# Reading substitutions in a minibinder for FlbT

An arginine on a loop marks one edge of a mostly helical site on the target, the probable flagellum biosynthesis repressor protein FlbT from Sinorhizobium medicae. All structures and binding effects described here are computed, not measured.

Target sequence: MKSTLRISLKSGERIFVNGAVLRVDRKVAIEFLNDVTFLLENHVLQPEDATTPLRQLYFIAQMILINPEGADQSTSMFRKSIVMLVNCFRNDEVLAELKRIDGLVTQGRAFEALKAIRALYPIEDQILNAQEMTPATVEQIRKEIAPWR

Starting minibinder, 84 residues: MDEEELARYAFLFLKMKRGYAVMNGSSDDPKYKKIEEKLDEASYYFQKGDIENLKKVAKEIYELMKEAGIHSPYLEKLFKKLLS

Predicted starting complex, target first:
């Protein structure tokens, strides 16, 4: 094992592991002794919240992690999204980060990719003036993506 | 972000919204066929770096999507910026 991954969960917090949803009843630390597919509940993006291109990229990367049956399709969608995003920006720091995110997914390090994608959210929020949005406006946006279900 | 970046991002946002409609099985609706044709045209301008035509076609796609009931406060704010 080249490295181990240790995570902490608070009381009542959930973790998604290989299709199972686990909840802890107290603060615990979990160390993964081998490679597993997991995602913390507070890092799971729901489909109705994938309302912007970077949130969509996050959702696709998340699907690579937690849905192995659809991983080939999700990886193809991820590649197309990265190419489009790289062609949207001129800022060298943004471009370097997008390429790093792509490399992380290629290396099977999708959890680290998710964290890196979230770190780019402020760029998108500035474009969309999201920091001026109220909770009611955010809820309205969620309803707009929901009609497709 | 400059005007070129904003135009390219706006197009990507529109393409994402159409992708959701396709995933939900409505791809053969005549309203979506016109939107799809315009998205293909916009993709050409995107790849060529033809920002003026990309903006024009992106606005057309946005209006077509609104007529089809596909809209978003995020898209509205984005297009106000792009066309101001």

That arginine is target R90, and it faces the binder's acidic N-terminus. Binder helix 1 crosses target P53, M84 and C88, while helix 4 lies against target L128. Each variant is made from the working design, the best so far, and compared with it. Substitutions always name binder residues.

## Variant 1: F13V + Y20Q + S26A

In helix 1, F13 rests on target T52, P53 and L128, and Y20 hydrogen-bonds to the backbone of target A50. Loop residue S26 has no steady contact. What does replacing all three do?

Result: The variant outperforms the start in silico and becomes the working design. The pose shifts, V13 touches only target P53, and Q20 keeps the backbone bond while adding one to target Q56. That extra bond may help, though no substitution is isolated.

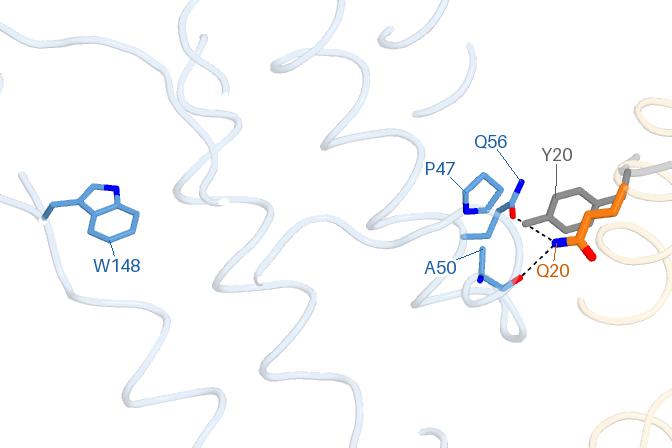
Y20Q near target A50 and Q56, with the old side chain gray, the new one orange and target residues blue. Dashes in these pictures mark polar contacts in a single prediction; the discussion ignores those that don't recur across predictions.

## Variant 2: Y74L + K77R

In helix 4, Y74 lies against target T52 and L128, and K77 also touches L128. How do leucine and arginine compare?

Result: Predicted affinity falls slightly, so the working design stands. L74 keeps both partners, but R77 only grazes target L128. Looser packing there may explain the small loss.

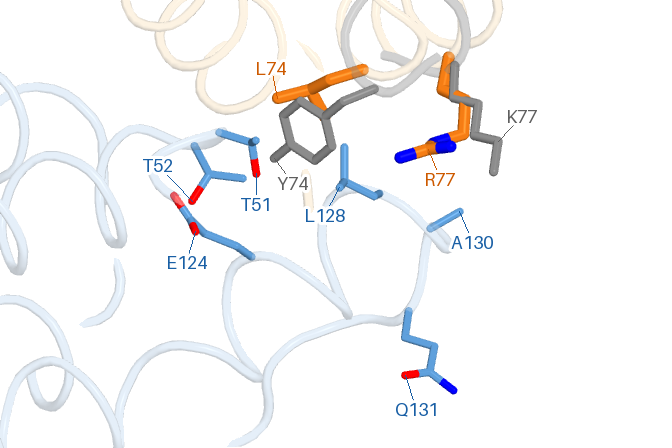
Y74L and K77R beside target T52 and L128.

## Variant 3: Q20Y + D29N

Binder Q20 hydrogen-bonds to target Q56 and the A50 backbone, while loop residue D29 has no lasting partner on FlbT. What follows when tyrosine returns and the aspartate becomes neutral?

Result: This variant comes out far behind in the prediction. Y20 keeps the backbone bond and leans on target A50 and Q56, but the bond to Q56 disappears. A flexible amide probably suits this polar spot better than a ring.

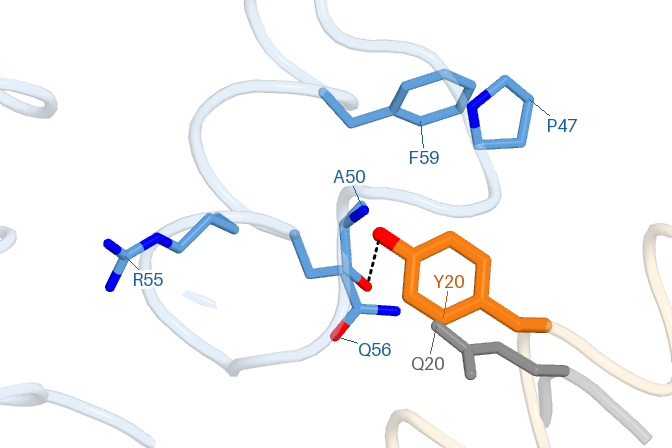
Q20Y beside target A50, Q56 and F59.

## Variant 4: M23H + H71S

Neither M23 in helix 1 nor H71 in a loop touches the target steadily. Does changing them matter?

Result: The variant is predicted to bind more tightly, and both substitutions carry forward. Neither new residue makes a steady contact. Binder K15 now meets target M84, but the contacts offer no clear explanation.

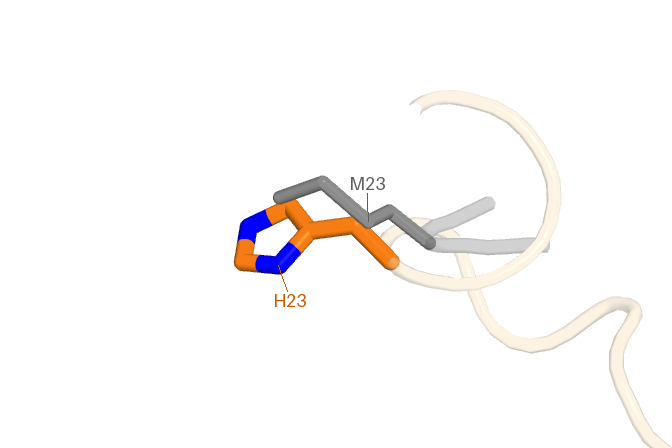
M23H, with no target residue near enough to draw.

## Variant 5: L14T + K81V

L14 in helix 1 has no steady target contact, and K81 in helix 4 rests on target L128. How do two shorter, branched side chains fare?

Result: Predicted affinity falls sharply. V81 touches target A130, while binder Q20 loses its hydrogen bonds and F11 leaves target M84. T14 still makes no steady contact, so it may act indirectly, since threonine supports a helix less well than leucine.

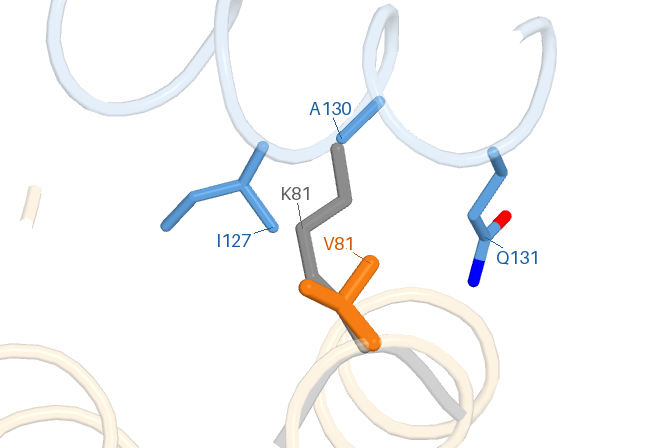
K81V near target I127 and A130, with the old binder laid onto the new pose.

## Variant 6: E5F + M16Q + K81I

In helix 1, E5 touches target R90 and bonds to its backbone, and M16 nestles among target T51, T52, P53 and Q56. Binder K81 touches target L128. What does redistributing polar and nonpolar groups do?

Result: The variant underperforms in silico. It docks differently, with F5 on target M77 and K80, Q16 bonded to target Q46, and I81 on target W148. Changing two helix 1 contacts together plausibly undermines the original pose.

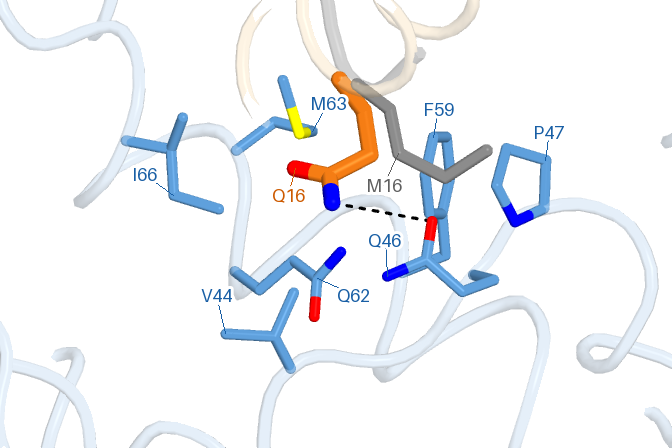
M16Q near target Q46, F59 and M63, with the old binder overlaid on the new pose.

## Variant 7: D2S + E5K

D2, in the N-terminal loop, forms a salt bridge with target R90, whose backbone bonds to binder E5. What happens when one charge is removed and the other reversed?

Result: By the model, binding is far less likely. In a different pose, S2 has no steady partner and K5 pairs with target E144. The N-terminus probably no longer complements the positive arginine.

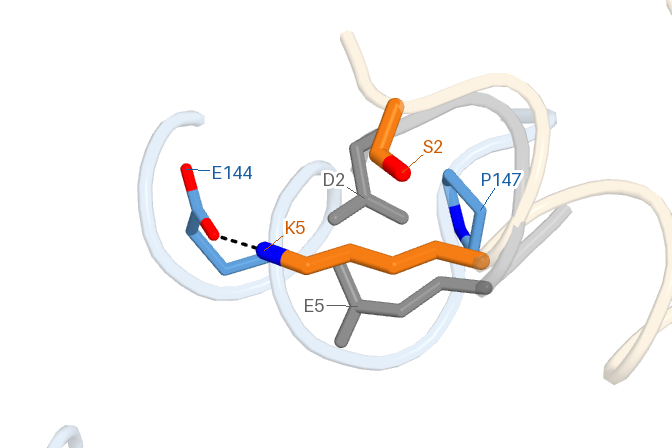
E5K and D2S with target E144 and P147, the old binder overlaid on the new pose.

## Variant 8: L14T + Y74E

Binder L14 lacks a steady contact, while Y74 covers target T52 and L128. How does threonine at 14 combine with an acid at 74?

Result: The pair is predicted to bind more weakly. E74 retains only target L128. As in variant 5, binder F11 leaves target M84 and Q20 loses its bond to target Q56, suggesting that the shared L14T disturbs helix 1.

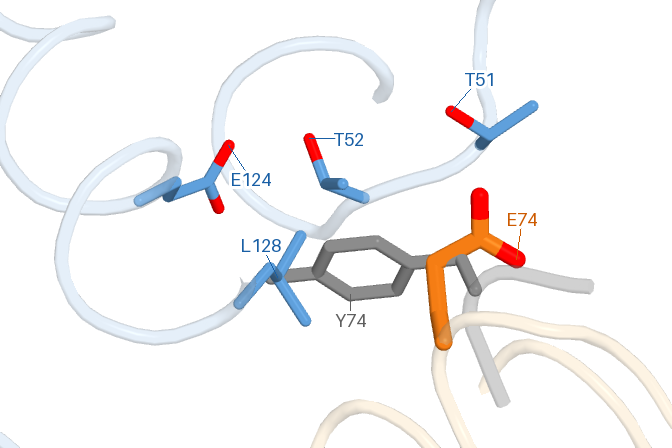
Y74E beside target T52, E124 and L128.

## Variant 9: D2S + E4K + R8K

Binder D2 and E4 both form salt bridges with target R90, and R8 in helix 1 lies on target C88. What does a more positive N-terminus do?

Result: It underperforms by a wide margin in silico. The model cannot place the binder reliably, so new contacts are unknown. Losing both salt bridges is a plausible cause, though R8K may contribute.

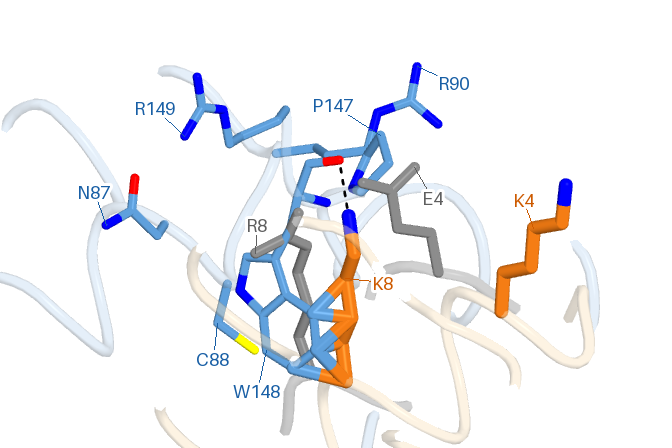
R8K and E4K with target N87, C88 and R90.

## Variant 10: E5K + K81E

Binder E5 bonds to the backbone of target R90, and K81 touches target L128. What comes of swapping them, leaving net charge unchanged?

Result: Predicted affinity falls steeply. The binder relocates, with K5 paired to target E144 and E81 against target W148. Where the charges sit appears to matter, beyond their sum.

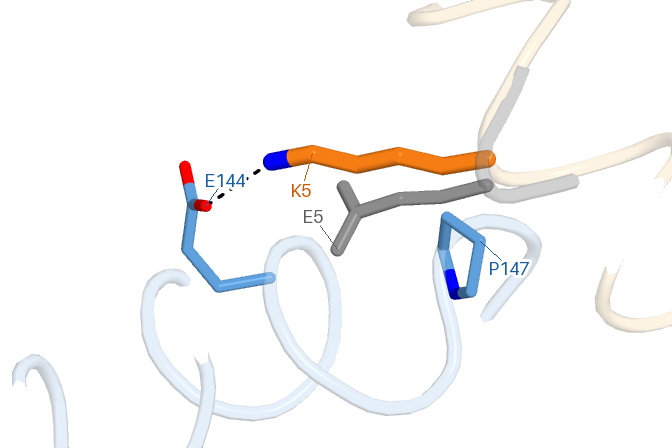
E5K near target E144 and P147, with the old binder laid onto the new pose.

## Variant 11: L6S + L12W + K77L

In helix 1, L6 just brushes target I127, and L12 sits among target P53, M84 and L85. Binder K77 touches target L128. How does the interface take these changes in size and polarity?

Result: The variant is much less likely to bind, by the model, and no dependable pose emerges. Tryptophan may be too bulky for the leucine's hydrophobic niche, although the other substitutions could share the blame.

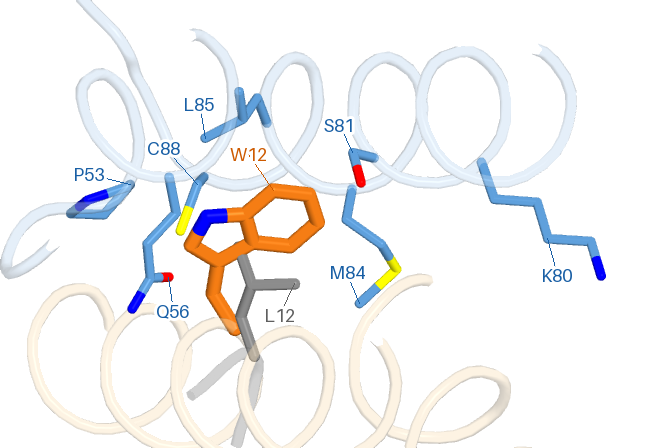
L12W among target P53, M84, L85 and C88.

## Variant 12: R8K + L78Q

Binder R8 rests on target C88, and L78 in helix 4 on target L128. What do lysine and a polar amide bring?

Result: The variant is predicted to bind far more weakly. Yet K8 hydrogen-bonds to target N87, and Q78 to the backbone of target L128, N129 and A130. These bonds may not repay the cost of shedding water and losing nonpolar packing, as binder F11 leaves target M84 and V13 leaves target P53.

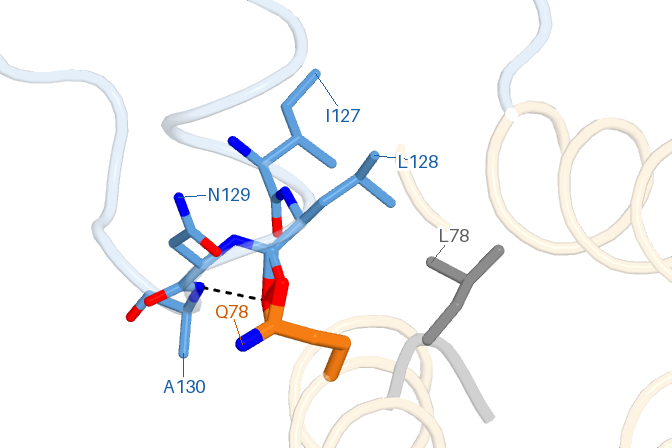
L78Q beside target L128, N129 and A130.

## Variant 13: Y74E + K81V

Binder Y74 touches target T52 and L128, and K81 also meets L128. What happens when these helix 4 substitutions are combined?

Result: Predicted affinity rises, and this becomes the working design. E74 keeps target L128, V81 has no steady contact, and binder K17 gains a bond to the backbone of target T51. Each substitution loses when paired with L14T, which points toward L14T as the liability, although the two may also depend on each other.

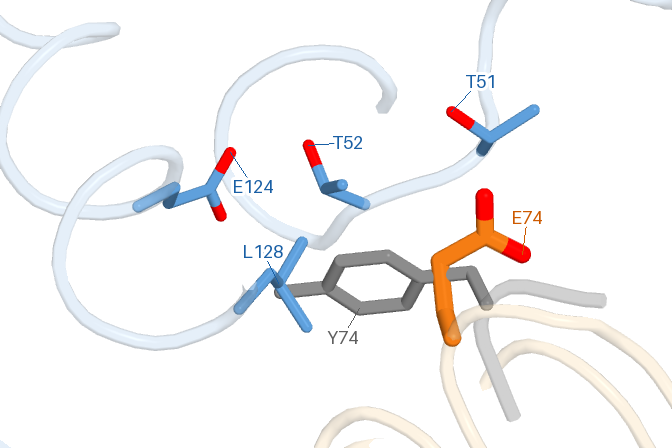
Y74E with target T51, T52 and L128.

## Variant 14: K17A + Q20Y + S27P

In helix 1, K17 and Q20 bond to the target backbone at T51 and A50, respectively. Loop residue S27 has no steady contact. How does this trio fare?

Result: It comes out far behind in the prediction, without a trustworthy pose. Alanine cannot make the lysine's side-chain bond, and tyrosine again accompanies a loss, so a weakened hold on this target loop is a reasonable inference.

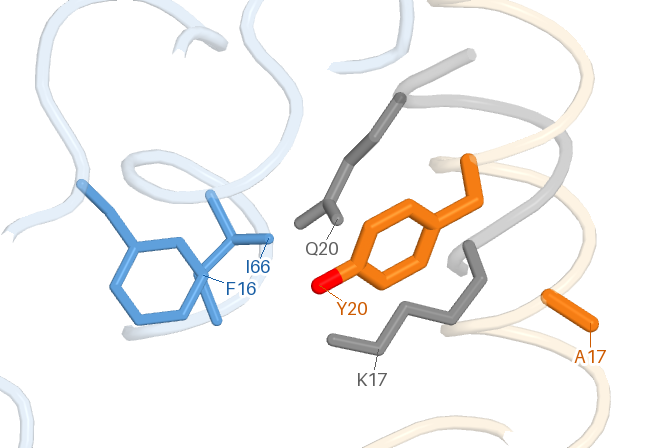
Q20Y and K17A with target F16 and I66, the old binder overlaid on the new pose.

## Variant 15: E5K + R8K + E74Y

Binder E5 touches target F89 and bonds to the R90 backbone. Binder R8 touches target C88 and bonds to the N87 backbone, while E74 meets target L128. What do two lysines and a restored tyrosine do?

Result: Predicted affinity falls a long way, and the binder's placement is uncertain. Since earlier working designs accommodate Y74, the lysines are the likelier cause.

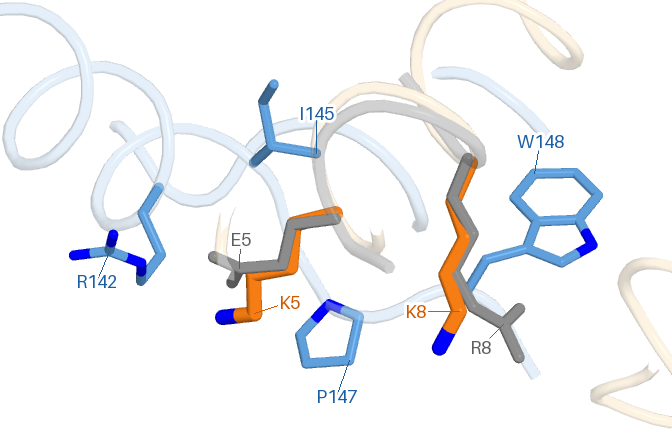
E5K and R8K with target R142, I145 and W148, the old binder overlaid on the new pose.

## Variant 16: Q20Y + L78Y

Binder Q20 bonds to the backbone of target A50, and L78 presses on target L128. How do tyrosines perform in both places?

Result: The variant underperforms heavily in silico. With no reliable pose, contacts cannot explain why. Q20Y repeats an unfavorable pattern, and a ring at 78 may crowd target L128.

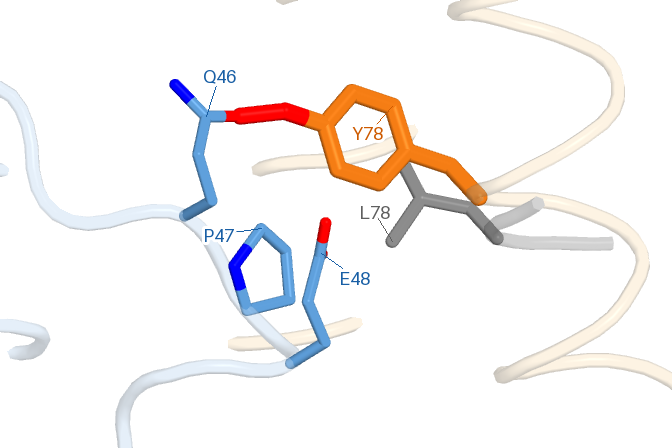
L78Y with target Q46, P47 and E48, the old binder overlaid on the new pose.

## Variant 17: E5K + S84E

Binder E5 lies along target F89 and R90, while the C-terminal S84 has no steady contact. What follows from a charge change at each end?

Result: Binding is predicted to be much weaker. K5 stays by the same loop and bonds to the backbone of target N87, but binder E4 loses its salt bridge with target R90. The added positive charge probably disrupts that pairing.

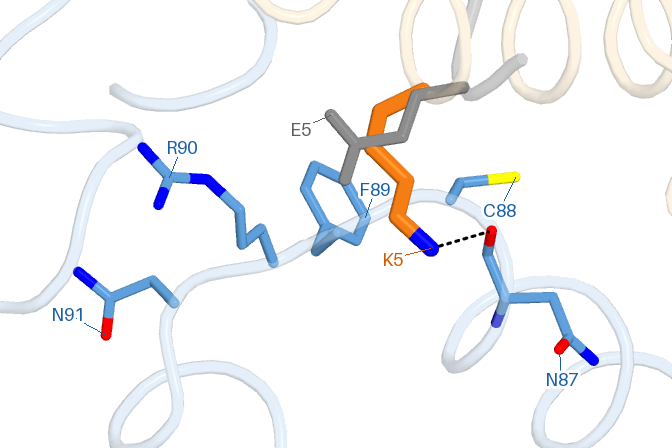
E5K beside target N87, F89 and R90.

## Variant 18: E5K + V13F + M16V

Binder E5 contacts target F89 and R90, V13 touches target P53, and M16 spans target T51, T52, P53 and Q56. What does a charge reversal do alongside reshaped packing?

Result: The variant comes out behind in the prediction. F13 adds target T52 and L128, and V16 keeps the methionine's partners. However, K5 sits close to the like-charged target R90, and binder R8 and K17 lose their bonds to the target backbone. Repulsion likely contributes.

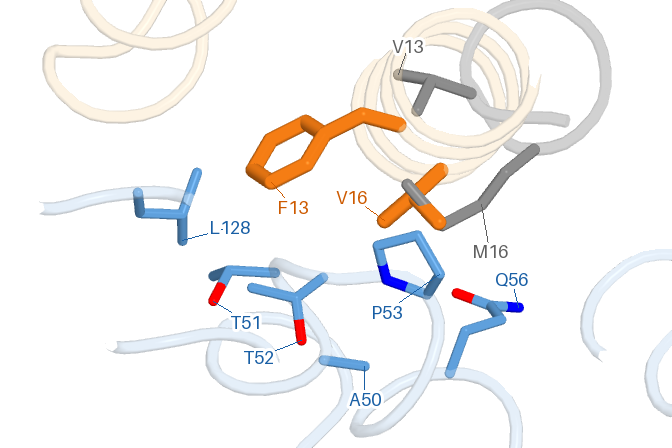
M16V and V13F near target T52, P53, Q56 and L128.

## The final design and what FlbT favors

Variant 13 is the overall best, carrying F13V + Y20Q + M23H + S26A + H71S + Y74E + K81V. It comes out far ahead of the start in the prediction, with a confidently modelled interface.

Final sequence: MDEEELARYAFLVLKMKRGQAVHNGASDDPKYKKIEEKLDEASYYFQKGDIENLKKVAKEIYELMKEAGISSPELEKLFKVLLS

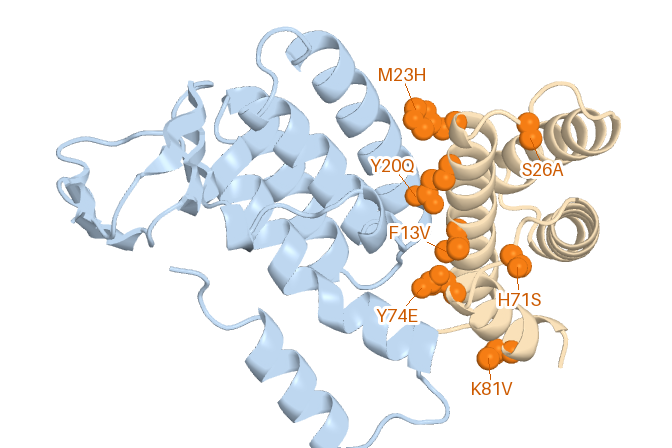
The final complex, with the target pale blue, the binder pale orange and side chains that differ from the start as orange spheres.

The predictions favor acidic binder residues at 2, 4 and 5 around target R90, with binder R8 reaching the backbone of target N87. They favor a nonpolar middle to helix 1, with F11 and L12 against target M84, and V13 and M16 against target P53. Beyond it, the hydrogen-bond donors K17 and Q20 meet the target backbone at T51 and A50. In helix 4, L78 and the long side chains of E74 and K77 gather around target L128.

The clearest thing to avoid is lysine at binder position 5, followed by tyrosine at 20, lysine at 8 and threonine at 14. Tryptophan at 12 and glutamine or tyrosine at 78 also appear only in variants predicted to bind more weakly. Because every variant combines substitutions, these preferences remain inferences.